# Side-chain substitutions in a nanobody against a Filimonas DnaA-domain protein

The target is a protein from Filimonas that contains a C-terminal domain of the kind found in DnaA, the chromosomal replication initiator.

Target sequence: MANMLKRERGTFPANPDFEMWLVENKGNFALSSVAAVVCEALRVDIKHLRARDKPQWITDARQIYCYMARNLTNASYNEIAMRICRMHPSVISAERNIKDKIAIQDEIIVEKVNIVYSYFRRVEYANA

The binder is a 112-residue nanobody, numbered sequentially along its chain rather than by an antibody scheme.

Starting sequence: EVQLVESGGGLVQAGGSLRLSCVASGITFNTDLMAWYRQPPGNERDWVATIFFERITYADSVKGRFTVSRDNAKNTLYLQMNSLEPEDTATYYCWDILRDIWGQGTLVTVSS

Structure prediction before any mutation:
């Protein structure tokens, strides 16, 4: 009957609808709203996004903020960078880094992105 | 047109209490995604508290002294401020996070 040699290896990809949701929602969120939701989802004080020499979990949150801001808002790279006291090349690098890690299914980043995505969906339904 | 209107500010002695209100006008206010901020004279806006559904979080400087509550039937968000100190002097704002709408603010002055 079924072959017991197959193993189901759990991966933690982004929600299958996530990429379509980003396309559908380009420009639908204010930059300040994106920052607030990302920080709430990842349990990071918003002031820490502006600081330097921070641990990896804050660095991850800052990079995810940049990625989400680029995909959900019409804010320029400069506007996104200014909110976190950075220059626009940092936002470009963060966007690329997060995109690349999602593509290779990096477990840590995908889990955090899924949490952030679930928070955005929850606030959408509450306000629908 | 949607507006948030804060009220309840005023002059209070150190150690005193005040309760601020934030009422939405122009729509039925029913959101689980709000915040309180304050702007001390001559300074940037500082985060005070966030309401995210059942979770309420506070800035360290106000934790244990300030309490957020809601009355959805009255379309109102409250900030109860106890044990007020002179450094709590500020204009207090409520913020509808998803709609990105701020109130006009209500001034709280705490005298020593």
């Amino acid at each position: 009957m079924a072959n017991m040699l197959k193993r189901e290896r759990g991966t933690f990809p982004a929600n299958p609808d996530f990429e379509m949701w980003l396309v559908e929602n380009k420009g639908n969120f204010a930059l300040s709203s994106v920052a607030a939701v990302v920080c709430e989802a990842l349990r990071v004080d918003i002031k820490h996004l502006r600081a330097r020499d921070k641990p990896q979990w804050i660095t991850d949150a800052r990079q995810i903020y940049c990625y989400m801001a680029r995909n959900l808002t019409n804010a320029s790279y400069n506007e996104i960078a200014m909110r976190i006291c950075r220059m626009h090349p940092s936002v470009i690098s963060a966007e690329r880094n997060i995109k690349d890690k999602i593509a290779i299914q990096d477990e840590i980043i995908v889990e955090k992105v899924n949490i952030v995505y679930s928070y955005f969906r929850r606030v959408e339904y509450a306000n629908a | 047109e949607v507006q948030l209107v804060e009220s309840g500010g005023g002059l209070v002695q150190a150690g005193g209490s005040l309760r601020l209100s934030c009422v939405a006008s122009g729509i039925t206010f029913n959101t689980d995604l709000m915040a309180w901020y304050r702007q001390p004279p001559g300074n940037e806006r500082d985060w005070v508290a966030t309401i995210f559904f059942e979770r309420i979080t506070y800035a360290d400087s106000v934790k244990g002294r300030f309490t957020v509550s809601r009355d959805n039937a009255k379309n109102t968000l409250y900030l109860q401020m106890n044990s007020l100190e002179p450094e709590d002097t500020a204009t207090y704002y409520c913020w509808d996070i998803l709609r990105d709408i701020w109130g006009q603010g209500t001034l709280v002055t705490v005298s020593s």

The site spans two largely helical stretches of the target, F29 to R43 and S118 to N127. It mixes hydrophobic residues, including A36, V37, Y119 and V123, with charged ones, including E40, R43 and R122. Every structure and outcome here is computed, and none is measured in a laboratory.

Each variant is built on and compared with the current lead, the best design so far.

## T31→D and F52→M

With T31→D and F52→M, predicted binding suffers badly. The binder's F52, in CDR2, lies against target E40, Y119 and V123, while T31 in CDR1 has no steady contact. The variant cannot be placed reliably, perhaps because flexible methionine replaces a flat ring poorly.

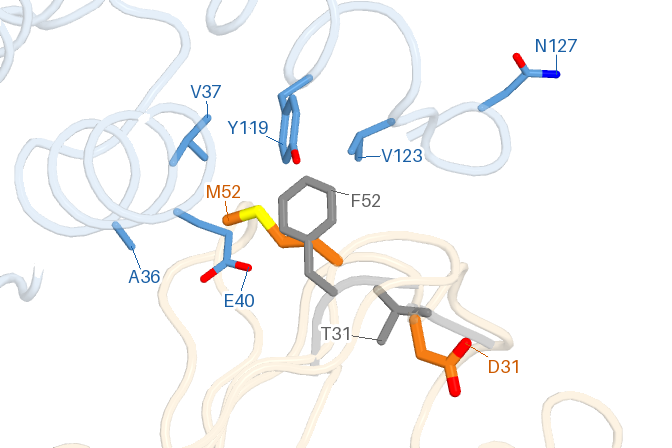
F52→M and T31→D near target E40, Y119 and V123, with old side chains gray, new ones orange and target residues blue. In every panel, a dashed line is a polar contact in that particular model; only those that persist from model to model count as bonds in the text.

## N30→R and D100→E

N30→R with D100→E probably makes a much worse binder, according to the prediction. The binder's N30 only grazes target A126, but D100 in CDR3 touches A30 and hydrogen-bonds to S32. Both replacements are longer, and either could upset the fit, since no dependable complex emerges.

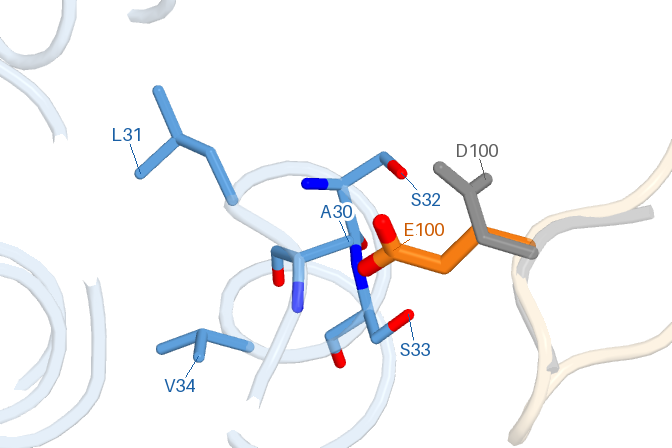
D100→E, laid onto the earlier pose, beside target A30, S32 and S33.

## F52→I and F53→I

There is reason to expect that F52→I and F53→I make binding far weaker. The binder's two CDR2 rings together cover target E40, Y119, R122, V123 and A126. Isoleucine is hydrophobic but smaller and branched, and the now uncertain placement suggests that hydrophobicity alone is not enough.

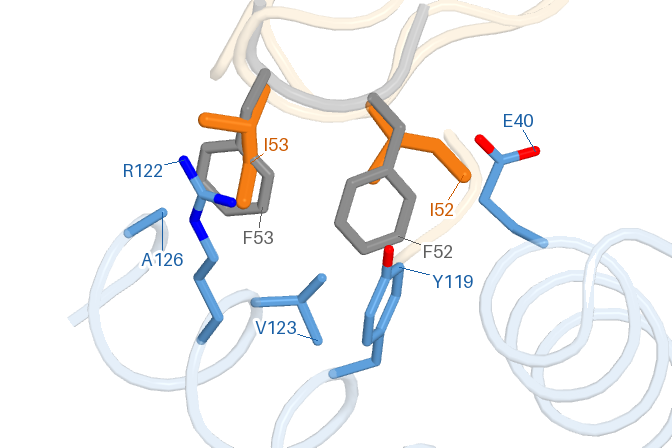
F52→I and F53→I, laid onto the earlier pose, near target Y119, R122 and V123.

## F52→L, W95→Y and L98→E

Predicted affinity following F52→L, W95→Y and L98→E turns out far lower. In CDR3, W95 covers target S32 and A36, while L98 meets F29, V123 and N127. The variant shrinks two aromatic side chains and puts a charge at a largely nonpolar contact. Any of these could explain why it finds no settled position.

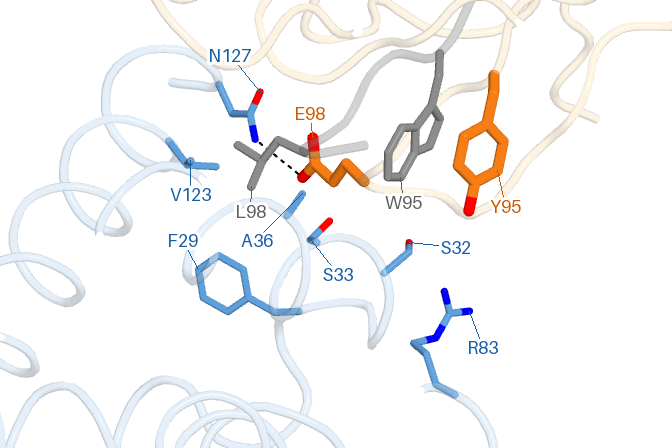
L98→E and W95→Y near target F29, S32, A36 and V123.

## T50→S and D100→N

Introducing T50→S and D100→N raises predicted affinity, and both substitutions carry forward into a new lead. The binder shifts, and S50 in CDR2 gives up the faint contact T50 had with target E40. Neutral N100 stays against target A30 but lacks the hydrogen bond to S32. These contacts do not explain the gain.

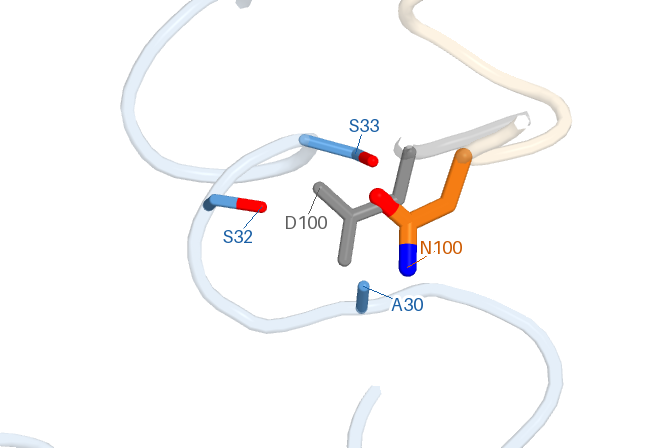
D100→N beside target A30, S32 and S33.

## L33→F and N100→D

With L33→F and N100→D, predicted binding improves, making this the current lead. In CDR1, L33 reaches only target V123, whereas F33 also covers V37 and Y119. The restored D100 still touches A30. The binder's F52 loses Y119 and its I97 no longer rests against S33, but the larger ring plausibly compensates by filling the hydrophobic patch.

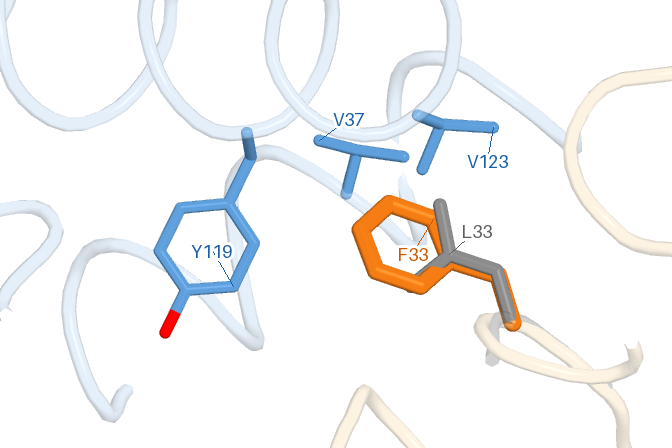
L33→F among target V37, Y119 and V123.

## R99→S and D100→S

R99→S with D100→S is predicted to give a much poorer binder. In the lead, R99 brushes target N127 and D100 touches A30. With two serines in CDR3, the binder's placement becomes unreliable. Such modest contacts hardly account for this, so an effect on loop shape is possible.

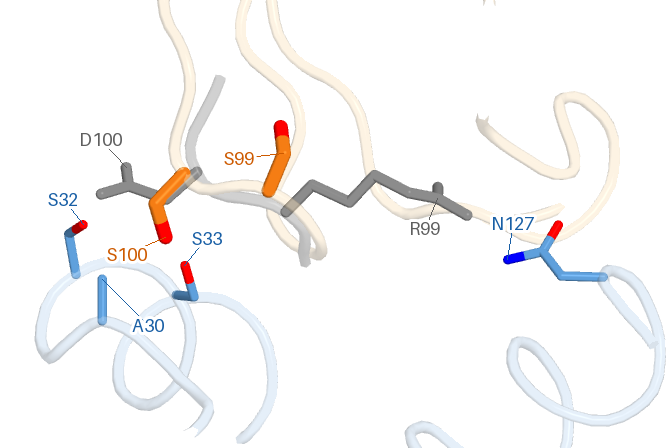
R99→S and D100→S, laid onto the earlier pose, near target A30, S32 and N127.

## F33→L and D100→S

F33→L and D100→S are expected to make binding far weaker. The binder's L33 keeps target V123 but loses V37 and Y119, although F52 regains Y119. Its S100 only skims A30, S32 and S33. Both positions make less contact, so either may contribute.

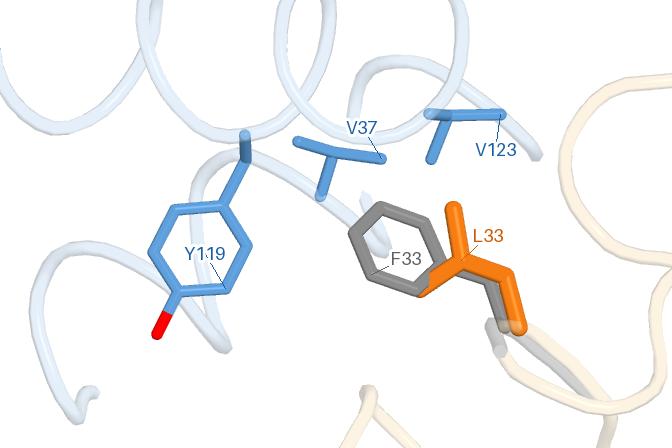
F33→L beside target V37, Y119 and V123.

## F52→V, F53→W and R55→S

Computed affinity after F52→V, F53→W and R55→S is much lower, with no trustworthy arrangement of the complex. In the lead, F52 covers target A36, V37 and E40, and F53 covers Y119, R122 and V123. The binder's R55 forms a salt bridge with E40, despite lying near the like-charged R43. The variant removes that bridge while shrinking one ring position and enlarging the other.

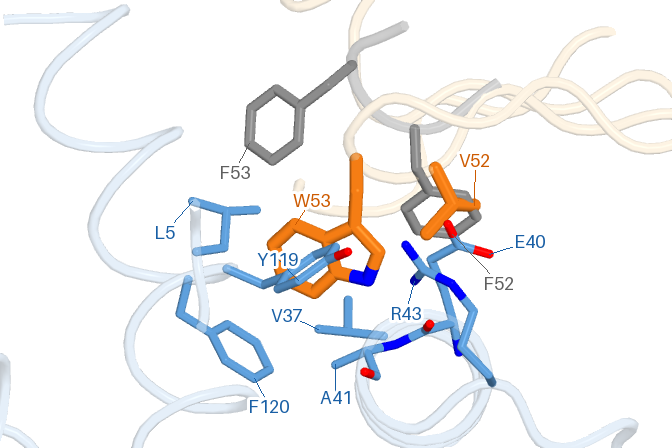
F52→V and F53→W, laid onto the earlier pose, near target V37, E40 and Y119.

## N30→Y and F52→L

Introducing N30→Y and F52→L sharply lowers predicted affinity and leaves the binding position in doubt. The lead's N30 hydrogen-bonds to target N127, a geometry that bulky tyrosine is unlikely to copy. Leucine may also cover A36, V37 and E40 less well than F52 does.

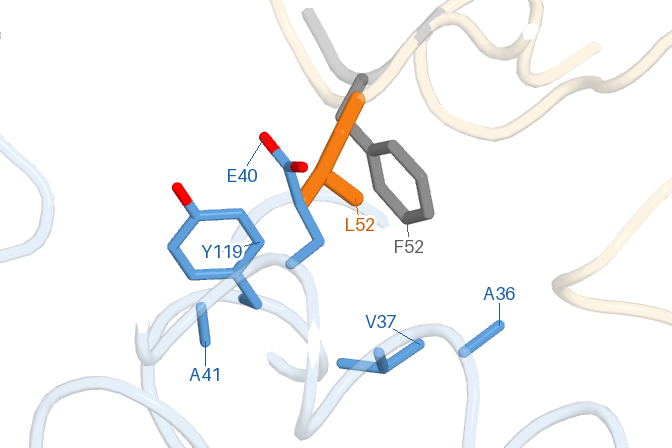
F52→L, laid onto the earlier pose, beside target A36, V37 and E40.

## D32→Y and R99→V

With D32→Y and R99→V, modelled binding suffers greatly. Where the binder's D32 only grazes target A126, Y32 lies against V123, A126 and N127 and hydrogen-bonds to N127. V99 has no steady contact.

However, the binder moves. Its F33 trades Y119 and V123 for A36 and E40, F52 picks up Y119, and N30 loses its bond to N127. New contacts at one position can apparently cost more elsewhere.

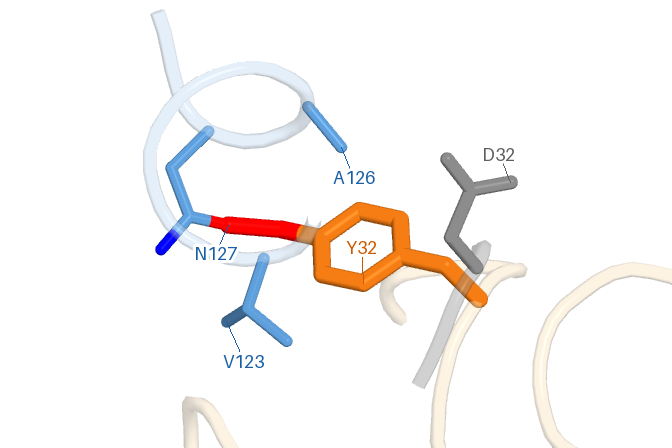
D32→Y against target V123, A126 and N127.

## F52→H and W95→Y

The prediction marks F52→H with W95→Y as probably a far worse binder. Both positions stay aromatic, yet no reliable complex forms. Histidine is smaller and more polar than the F52 ring beside target A36 and V37. Tyrosine offers less surface than W95 spreads over S32, S33 and A36. Aromatic character alone seems insufficient.

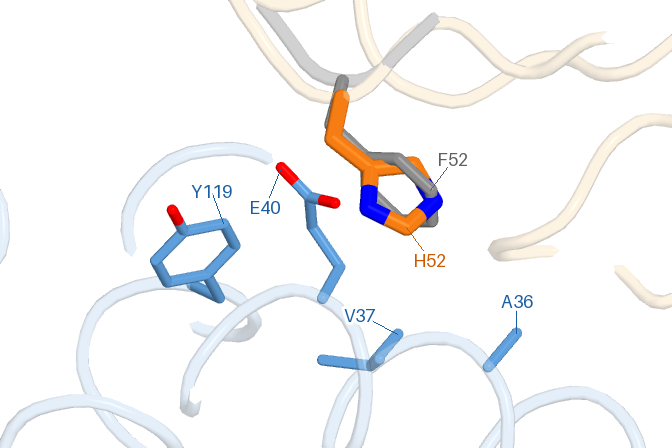
F52→H, laid onto the earlier pose, near target A36, V37 and E40.

## F33→K and D100→E

There is reason to expect much weaker binding from F33→K and D100→E. Lysine brings a charge to the hydrophobic patch of target V37, Y119 and V123, and glutamate lengthens the side chain beside A30. Either may be why the binder's position becomes uncertain.

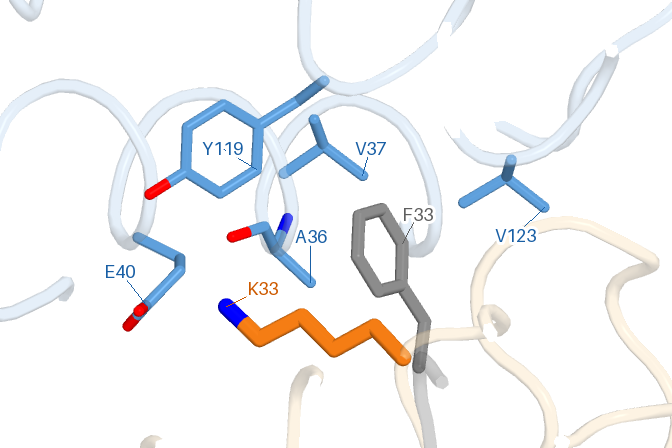
F33→K, laid onto the earlier pose, among target V37, Y119 and V123.

## N30→T, F53→Y and D100→N

Predicted affinity following N30→T, F53→Y and D100→N turns out higher, and all three enter the new lead. The binder's Y53 hydrogen-bonds to the backbone of target R122, which the F53 side chain cannot do, and rests against R122, V123 and E124. T30 loses the bond to N127, while N100 stays on A30.

The binder also shifts, and D32 gains a salt bridge with R122. F33 exchanges V123 for E40, and F52 moves from A36 and V37 to Y119. The new polar bonds to R122 plausibly help, though no single substitution can take the credit.

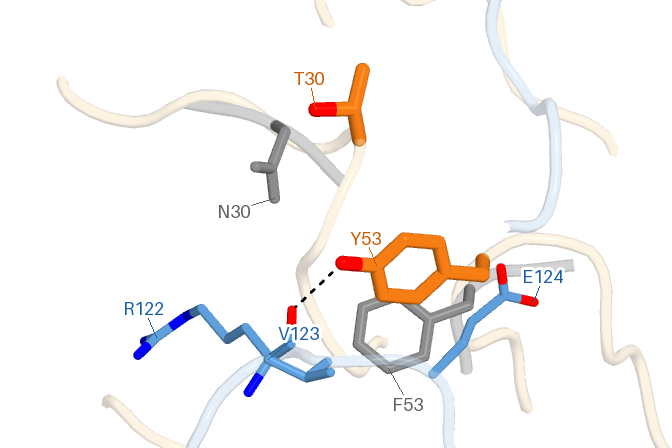
F53→Y and N30→T near target R122, V123 and E124, with the old binder laid onto the new pose.

## T30→N and D32→L

Introducing T30→N and D32→L leaves predicted affinity about the same, so the lead stays. Neither residue at binder position 30 has a steady contact. L32 loses the salt bridge and only brushes target R122. As the binder shifts, F52 leaves R122 and gains A36, V37 and E40, while F33 loses V37 and E40. The bridge appears dispensable, perhaps because the rings rearrange.

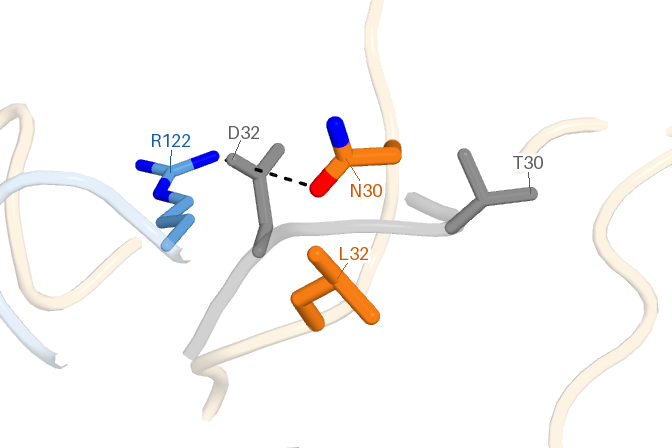
D32→L and T30→N, with target R122.

## F33→L and Y53→F

With F33→L and Y53→F, predicted binding suffers heavily. The lead's F33 covers target A36, V37, E40 and Y119, but L33 reaches only V123. F53 keeps ring contacts but loses the bond to the R122 backbone. The binder shifts, E54 replaces D32 as the salt-bridge partner of R122, and F52 trades R122 and V123 for A36 and E40. The result fits a role for the larger ring, the hydroxyl or both.

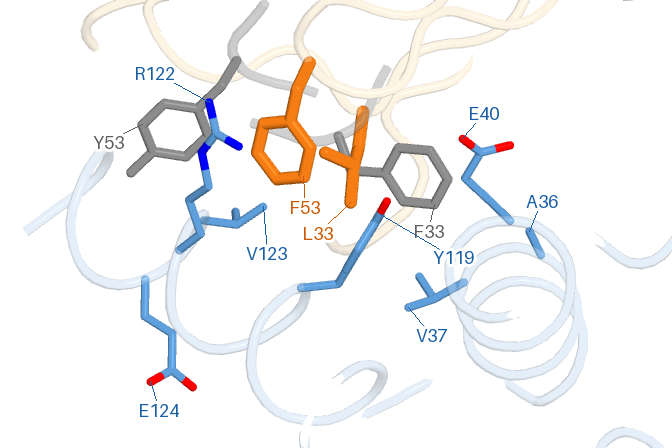
F33→L and Y53→F near target V37, Y119, R122 and V123.

## F33→Y and I97→F

F33→Y with I97→F is probably a much worse binder by prediction, and it cannot be positioned with confidence. Tyrosine adds a hydroxyl where F33 meets target A36, V37, E40 and Y119. In CDR3, I97 rests on target S33 and bonds to it through its own backbone, an arrangement a bulkier ring might disturb.

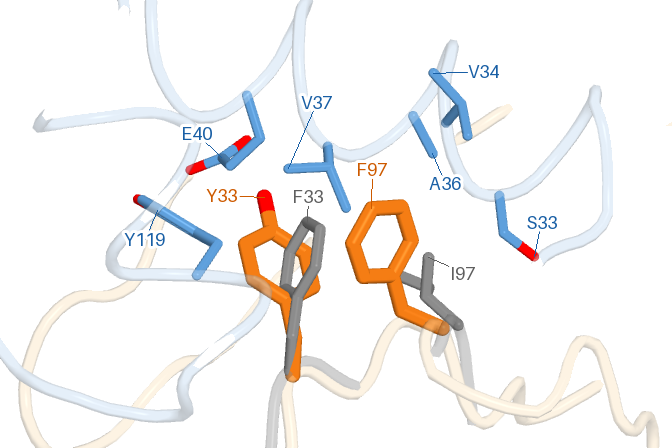
F33→Y and I97→F, laid onto the earlier pose, near target S33, V37 and Y119.

## What this target wants from a binder

The best design carries N30→T, L33→F, T50→S, F53→Y and D100→N. It is predicted to bind far better than the starting nanobody, with a confidently modelled interface.

Final sequence: EVQLVESGGGLVQAGGSLRLSCVASGITFTTDFMAWYRQPPGNERDWVASIFYERITYADSVKGRFTVSRDNAKNTLYLQMNSLEPEDTATYYCWDILRNIWGQGTLVTVSS

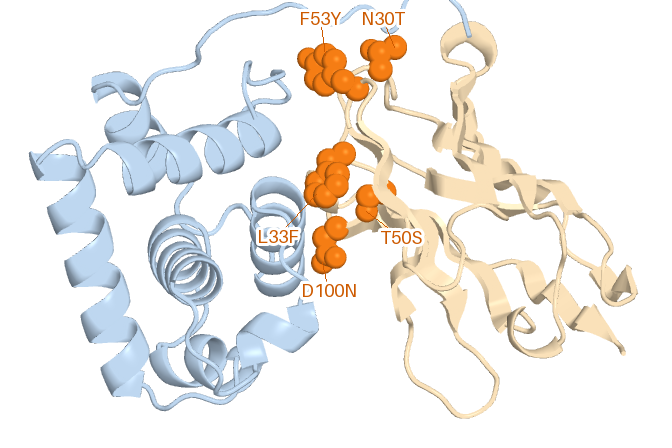
The final complex, with the target pale blue, the binder pale orange and side chains that differ from the start as orange spheres.

Because every variant combines substitutions, preferences at single positions are inferences. The predictions favor an aromatic core: binder F33 over target A36, V37, E40 and Y119, F52 against Y119, R122 and V123, and Y53 bonded to the R122 backbone. Beside this core, the binder's R55 forms a salt bridge with target E40, and T57 hydrogen-bonds to it.

In CDR3, the favored design keeps broad W95 over target S32, S33 and A36, I97 against S33, and hydrophobic L98 against F29, F120 and R122. Position 100 accepts aspartate or asparagine beside target A30, whereas variants with glutamate or serine there fare badly. Binder positions 30 and 32 allow some latitude, though variants with tyrosine at either, or arginine at 30, do poorly.

Above all, the predictions argue against replacing F52 or W95, putting leucine, lysine or tyrosine in place of F33, or adding charge at the hydrophobic contacts.